Reading a Minibinder's Interface with a DNA Resolvase

The target is a bacterial DNA resolvase, possibly just one domain of it. The site is mostly helical, with neighboring loops, and offers both hydrophobic and charged side chains.

Target sequence: MRNAMKIGYARVSTVDQDAGLEAQIRDLKAAGCEKIFSEKISGTDSQRPELQEALAYIRSGDVLVVTKPDRLARSTADLLSYVQTLQSTKCGLIVLSMNGTTLDTTSPTSKLMLTMLAAVAEFERDLMLERQREGIAKAKAEGRPMGRPRTVLSKTETIRKLRQKGLSAADIARKLGIARSGVYRALETVKA

Starting minibinder: SEEEERNERDGERIFERLEKEREKWKKEYGEEGAEEIFRFMLKLVLQFLFPKGNKLFYNYLNQ

In silico complex, binder last:
Amino acid sequence: MRNAMKIGYARVSTVDQDAGLEAQIRDLKAAGCEKIFSEKISGTDSQRPELQEALAYIRSGDVLVVTKPDRLARSTADLLSYVQTLQSTKCGLIVLSMNGTTLDTTSPTSKLMLTMLAAVAEFERDLMLERQREGIAKAKAEGRPMGRPRTVLSKTETIRKLRQKGLSAADIARKLGIARSGVYRALETVKA
Amino acid sequence: SEEEERNERDGERIFERLEKEREKWKKEYGEEGAEEIFRFMLKLVLQFLFPKGNKLFYNYLNQ
């Protein structure tokens, strides 16, 4: 059985400079990480092969270390999910800097840390749901059809461009999700 | 702007909820402990919910 290890994970986006990755690796080494996984991928990439390698490498008693929360998670709920997964295998998480404060789930107050993360995740969910409801209500108040396509007349420029590219009226109607008769009518009224 | 006003309004709502939780924490962690937890929670919320910032949160944290 090997001794418990600090396992580092570093990430920069594909548009960041390599110097950012080296700075993270330096900070992770200074924090005592014995093994560091690193990658250069965009924040929207759903696949994180080096993070998956780090999670496959970690064993009971180990601690995953990242320099900032957004190196690992995109939301509080996402961060909480990683903490819960790590705790299910008796592993910890350290986030070295969160606006000047360290998050450390291995501390004696780990139950409080989970409670705090859960409370913020709940607030986060409430706000997302409220913003969704407000967006729907605003669309209804402005008279925009929910999920309905625009009328053929409002798409006349698009229809003309597709016709110039050689698409038939039937193809244009199918592509835009409108009646073929509407396509013919739009093409007839272009001169006005 | 309308987005800035929404952001500030959302921040006020969360701040008030956290103040209510802080009062609960005082019983278990004392006033200084509850304040440390409160400031930690504000920093967590800033990181994920207000990446462009929030005036109320920054003003409180910079005291």

The 63-residue binder meets this site with two helices. Every mutation is in the binder, and every residue numbered above 63 belongs to the target. Each step modifies the best design so far, called the reference, and is compared with it. All structures and binding effects here are computed, not measured, and may be mistaken.

1. Q: With Gln47 to Tyr and Leu49 to Arg, is predicted binding stronger or weaker? A: Weaker. In the reference, these second-helix residues rest against target Pro69 and Glu124. The variant cannot be placed reliably, so its contacts offer no explanation.

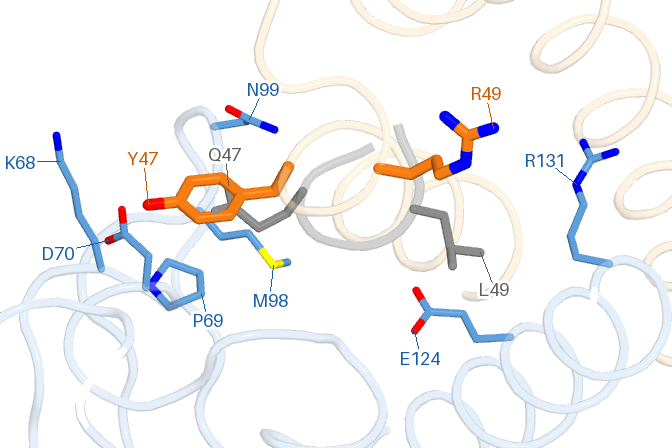
Gln47 to Tyr and Leu49 to Arg near Pro69 and Glu124, with old side chains gray, new ones orange and target residues blue. Each close-up shows one of several predicted models, with close polar atoms joined by dashes; a bond that most other predictions lack is treated as absent in the text.

2. Q: Is the variant with Arg6 to Lys and Leu44 to Gln predicted to bind more strongly? A: No, more weakly, and its position is uncertain. Arg6 forms a salt bridge with target Glu134, while Leu44 touches Met98, Leu117 and Val120. Lysine keeps the charge, but polar glutamine may suit that oily patch poorly.

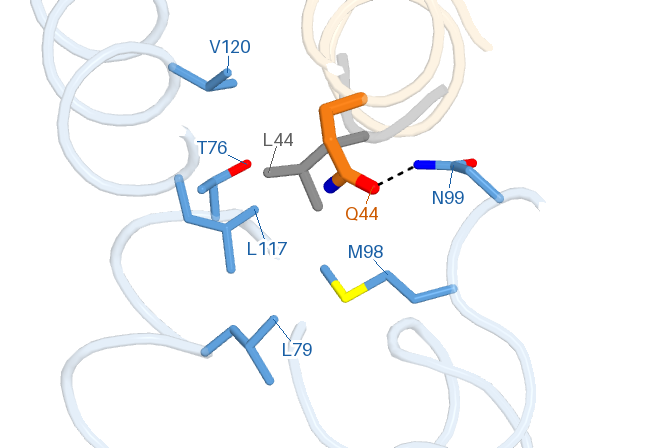
Leu44 to Gln near target Met98, Leu117 and Val120.

3. Q: Would Asp10 to Thr, Arg13 to Tyr and Leu44 to Trp be expected to raise or lower binding? A: Lower it sharply. The mutations remove the charges pairing with target Arg131 and Glu130 and add considerable bulk at 44. Either could hurt, but no dependable pose emerges.

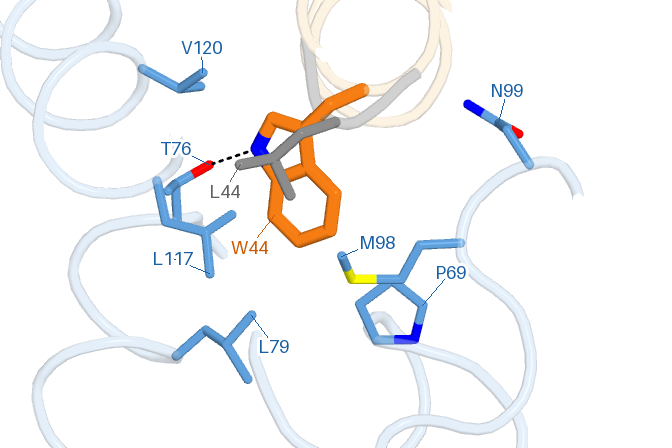
Leu44 to Trp near target Leu79, Met98 and Leu117.

4. Q: Could Leu18 to Tyr boost predicted binding? A: No, it likely reduces it. On the first helix, leucine's contact with target Phe123 gives way to a hydrogen bond with the Ala119 backbone. That bond may not repay bringing a polar hydroxyl onto a hydrophobic surface.

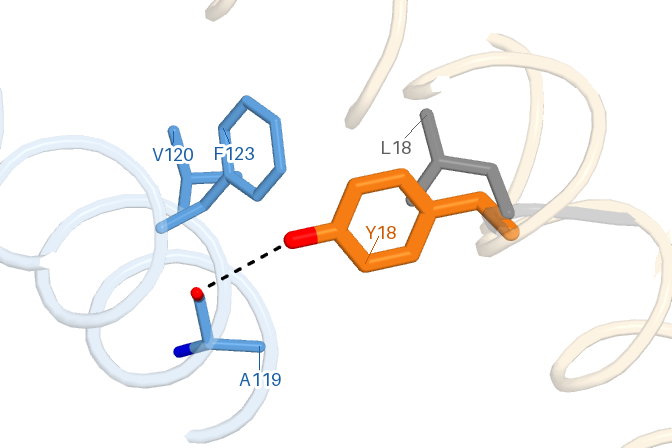
Leu18 to Tyr near target Ala119 and Phe123, with the old binder overlaid on the new pose.

5. Q: What is the predicted verdict on Ile14 to Leu and Trp25 to His? A: Beneficial, and this becomes the reference. Position 14 keeps target Phe123 and trades Leu127 for Val120. His25 reaches Leu112, where tryptophan has no lasting contact. Binder Glu21 and Phe38 also gain Met116, suggesting that the helices settle better, though neither mutation can claim sole credit.

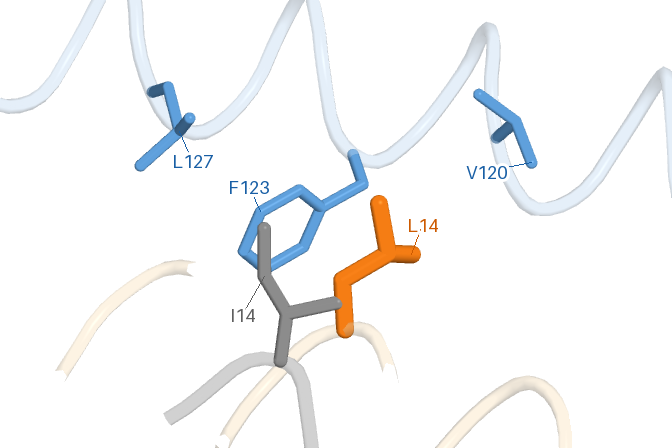
Ile14 to Leu near target Val120, Phe123 and Leu127.

6. Q: Do Leu14 to Phe and Leu18 to Phe make a poorer predicted binder? A: No, an equivalent one, so the reference stays. Phe14 keeps target Phe123 but loses Val120, while Phe18 keeps Val120 and swaps Met116 for Ala119 and Phe123. The rings seem only to redistribute hydrophobic contact.

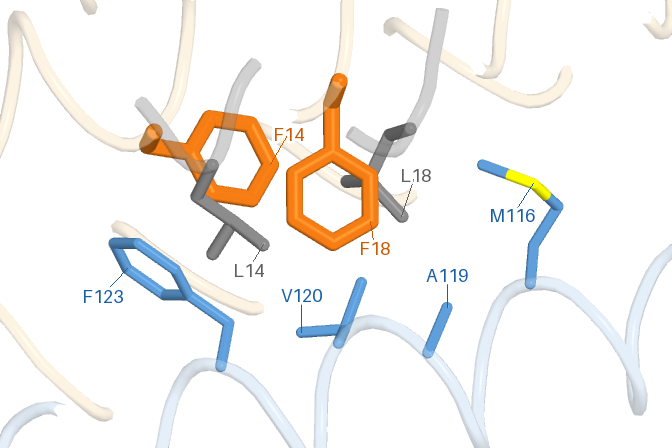
Leu14 to Phe and Leu18 to Phe near target Ala119, Val120 and Phe123.

7. Q: With Glu21 to Ser, Val45 to Ile and Phe48 to Lys, is modelled binding stronger or weaker? A: Weaker. Ser21 only grazes target Thr115 and Met116, and Ile45 retains Val120. Phe48 lies across Pro69, Asp70 and the stretch from Ala73 to Thr76, whereas lysine offers just a hydrogen bond to Thr76. Losing the ring's broad coverage is the likeliest cost.

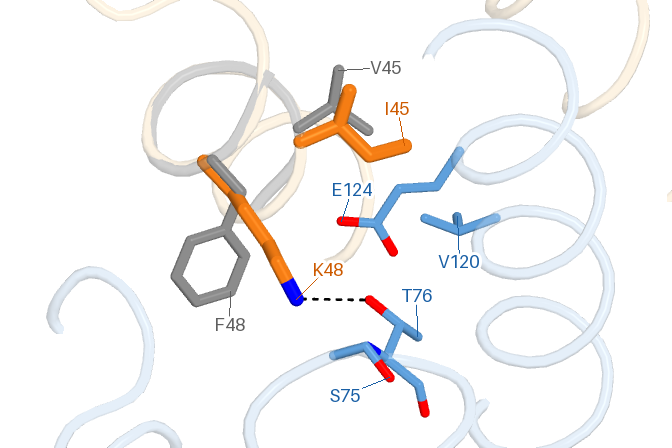
Phe48 to Lys and Val45 to Ile near target Thr76 and Val120, with the old binder overlaid on the new pose.

8. Q: Are Asp10 to Tyr, His25 to Lys and Leu44 to Phe predicted to strengthen binding? A: No, they weaken it. Lys25 keeps target Leu112, and Phe44 extends from Leu79 to Pro69, Thr76, Met98 and Leu117. Tyr10 still touches Arg131 but cannot form aspartate's salt bridge, and binder Arg17 loses Phe123 and switches from Asp126 to Glu122. These first-helix changes may outweigh the added packing.

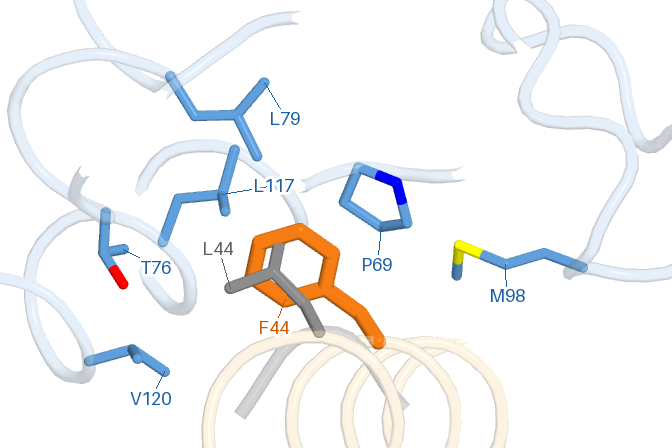
Leu44 to Phe near target Pro69, Leu79, Met98 and Leu117.

9. Q: Should Leu44 to Tyr and Gln47 to His raise or lower predicted binding? A: Neither. Tyr44 reaches the same surface as phenylalanine and hydrogen-bonds to target Thr76. His47, however, leaves Pro69 and only brushes Asp70, and binder Phe48 loses Ala73. Gains and losses may cancel.

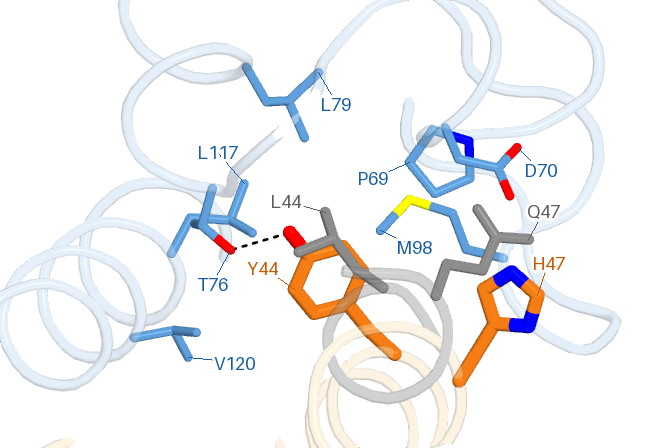
Leu44 to Tyr and Gln47 to His near target Pro69, Asp70 and Thr76.

10. Q: Could Leu14 to Ile, Gln47 to Phe and Leu49 to Phe boost modelled binding? A: No, it likely stays level. Ile14 keeps leucine's partners, Phe47 moves from target Pro69 to Asp70 and Met98, and Phe49 adds Val120 and Leu127 to Glu124. The extra contact brings no evident benefit.

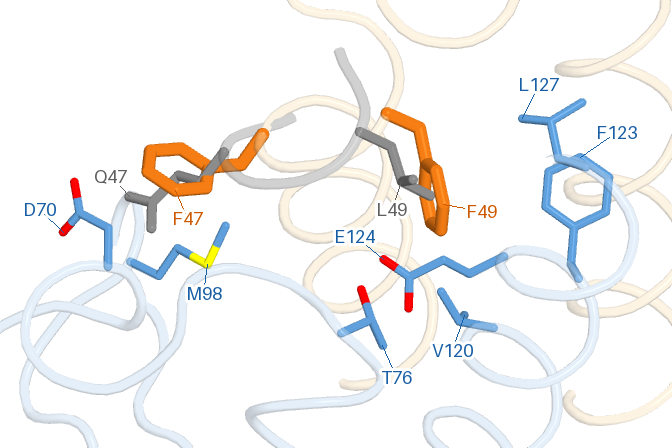
Gln47 to Phe and Leu49 to Phe near target Asp70, Met98, Val120 and Glu124.

11. Q: What is the computed verdict on His25 to Leu and Tyr29 to Met? A: Neutral. Both positions keep target Leu112, with Leu25 adding Met116 and Met29 keeping Thr109 but losing Pro108. This end of the first helix appears to accept varied side chains.

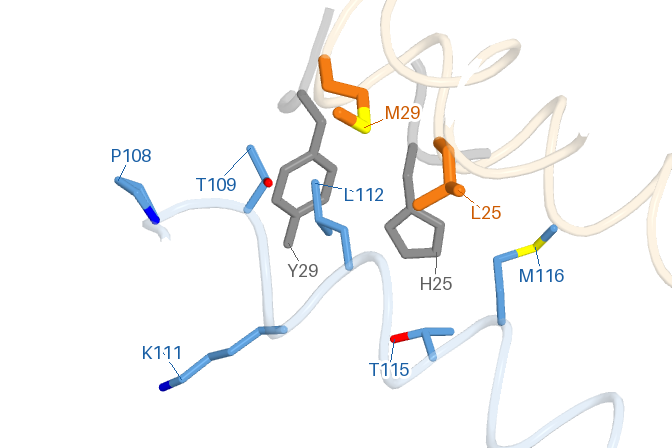
His25 to Leu and Tyr29 to Met near target Thr109, Leu112 and Met116.

12. Q: Does Asp10 to Arg make a poorer predicted binder? A: No, a better one, which becomes the reference. Aspartate pairs with target Arg131 but sits near the like-charged Glu130. Arginine reverses that arrangement, pairing with Glu130, which binder Arg13 gives up. It also keeps Leu127 and adds Phe123, so its length may matter more than the sign of its charge.

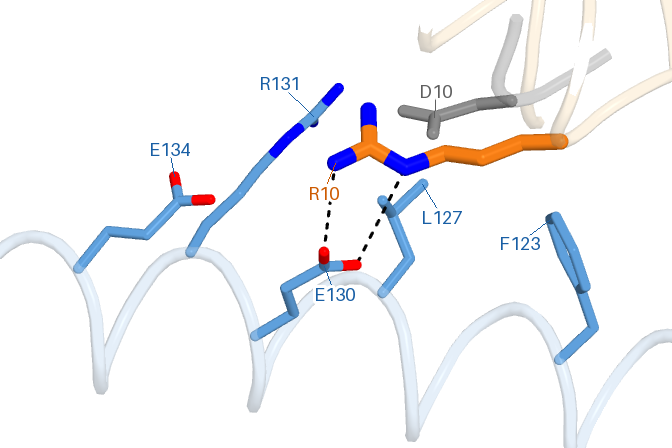
Asp10 to Arg near target Phe123, Leu127, Glu130 and Arg131.

13. Q: With Arg10 to Glu, Val45 to Ala and Gln47 to Leu, is predicted binding stronger or weaker? A: Stronger, and all three carry forward. Glu10 loses target Phe123 but pairs with Arg131, while binder Arg13 regains Glu130, so both target charges have partners. Ala45 lets go of Val120. Leu47 replaces a hydrogen bond to Asp70 with packing against Pro69, Asp70 and Met98. Charge matching and hydrophobic coverage could both contribute.

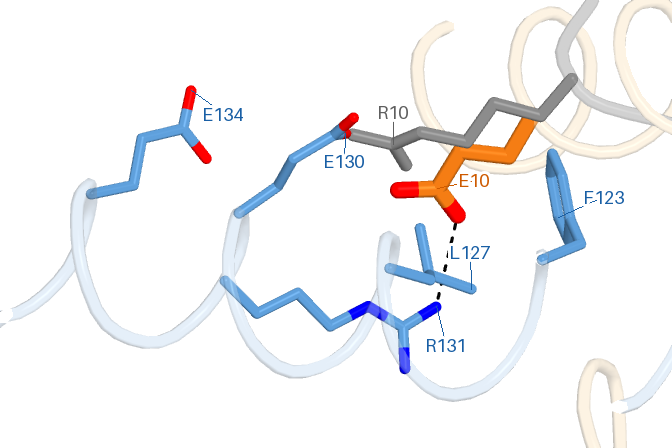
Arg10 to Glu near target Leu127, Glu130 and Arg131.

14. Q: Do Ile37 to Val, Met41 to Gln and Leu44 to Ile give a stronger predicted binder? A: No, a weaker one. Val37 loses target Thr109 and Met113. Gln41 hydrogen-bonds to the Met116 backbone but loses Met113 and Leu117, and Ile44 shifts from Pro69 and Leu79 to Thr76 and Met98. Binder Leu14 and Leu18 also lose Val120, suggesting a looser hydrophobic core.

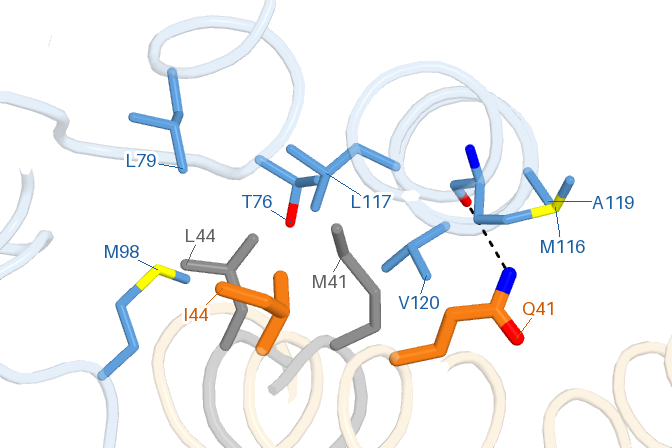
Met41 to Gln and Leu44 to Ile near target Thr76, Met98, Met116 and Leu117.

15. Q: Would Arg17 to His, Glu21 to Arg and Leu49 to Tyr be expected to raise or lower binding? A: Lower it greatly. His17 loses the salt bridge to target Glu122 and finds no stable partner, and Arg21 moves from Met116 to Ala119. Tyr49 leaves Phe123 and hydrogen-bonds to Thr76 and Glu124. The lost bridge and the cost of burying a hydroxyl are both plausible causes.

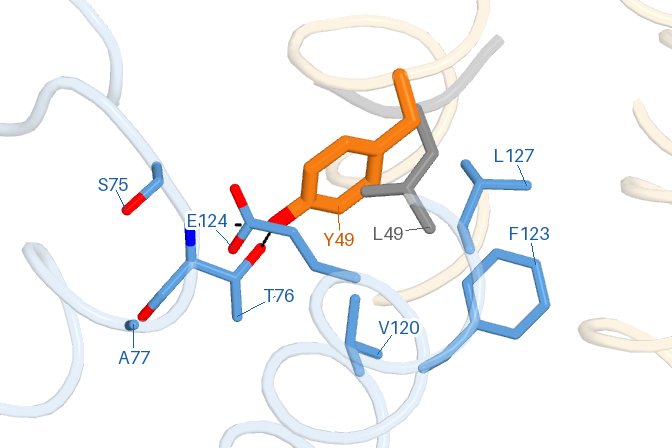
Leu49 to Tyr near target Thr76, Val120 and Glu124.

16. Q: Could Phe38 to Leu boost predicted binding? A: No, it likely stays level. Both side chains touch target Met116, so this second-helix position seems not to need a ring.

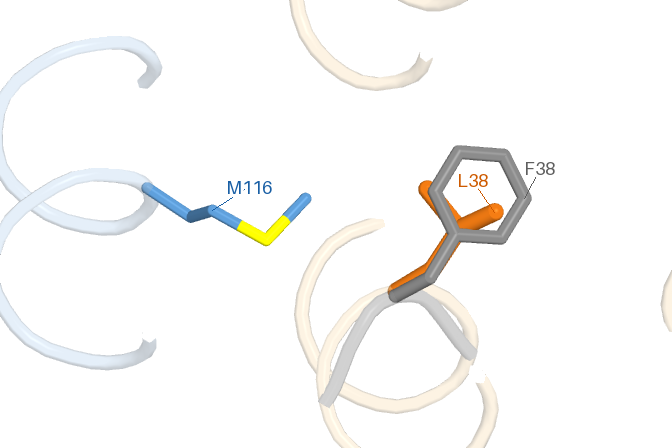
Phe38 to Leu beside target Met116.

17. Q: What is the predicted verdict on Tyr29 to Leu and Leu47 to Met? A: Neutral. Position 29 keeps target Thr109 and Leu112, and position 47 keeps Pro69, Asp70 and Met98. These nonpolar replacements apparently do the same jobs.

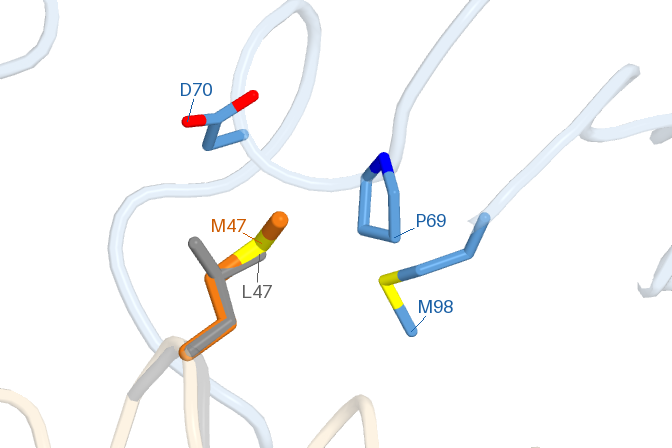
Leu47 to Met near target Pro69, Asp70 and Met98.

18. Q: Do Leu18 to Val, Ala34 to Gln and Phe48 to Trp make a poorer modelled binder? A: No, a comparable one. Val18 keeps target Met116 but loses Val120, and Gln34 firms up alanine's faint contact with Leu112. Trp48 retains all of phenylalanine's partners and adds Leu79, suggesting that either ring can cover this loop.

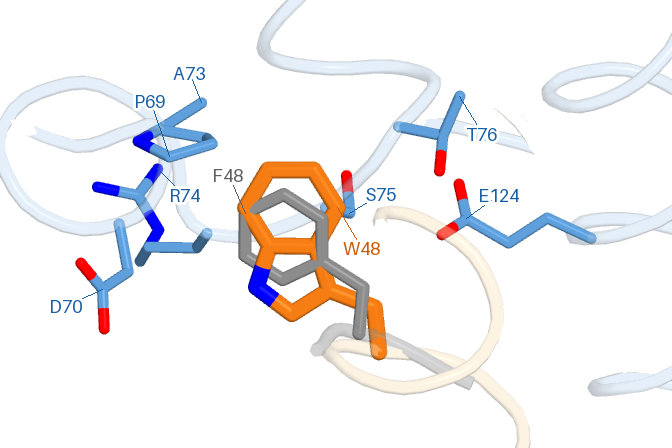
Phe48 to Trp near target Pro69, Asp70, Ala73, Arg74, Ser75 and Thr76.

The best design comes from step 13. It differs from the start by Asp10 to Glu, Ile14 to Leu, Trp25 to His, Val45 to Ala and Gln47 to Leu, and is predicted to bind far better, with a confidently modelled interface.

Final sequence: SEEEERNEREGERLFERLEKEREKHKKEYGEEGAEEIFRFMLKLALLFLFPKGNKLFYNYLNQ

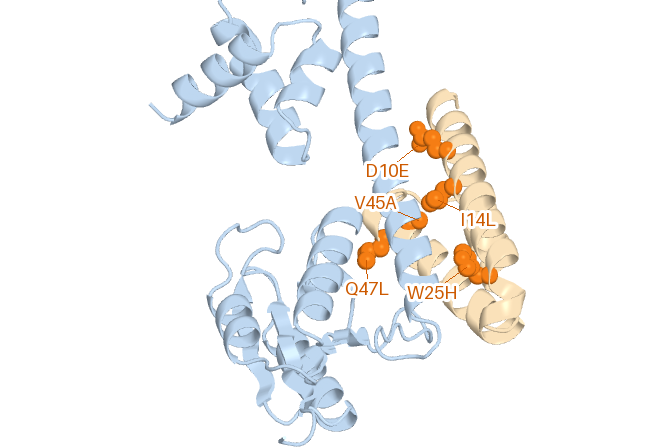
The final complex, with the target pale blue, the binder pale orange and side chains that differ from the start as orange spheres.

What does this target want? The predictions favor hydrophobic coverage of its helix from Leu112 to Phe123, supplied by binder Leu14, Leu18, Ile37, Phe38 and Met41. Binder Phe40 covers the region around target Met98, while leucine at 44, leucine or methionine at 47 and an aromatic ring at 48 surround target Pro69. At the charged edge, the favored design pairs binder Arg6, Glu10, Arg13 and Arg17 with target Glu134, Arg131, Glu130 and Glu122, respectively. Binder positions 25, 29 and 38 allow some variety.

The predictions disfavor tyrosine at 18. Less certainly, because these mutations come in groups, they argue against glutamine at 41 or 44, tryptophan at 44, lysine at 48, arginine or tyrosine at 49, and removing the charges at 10, 13 or 17. An added hydrogen bond or a larger side chain does not by itself promise better predicted binding.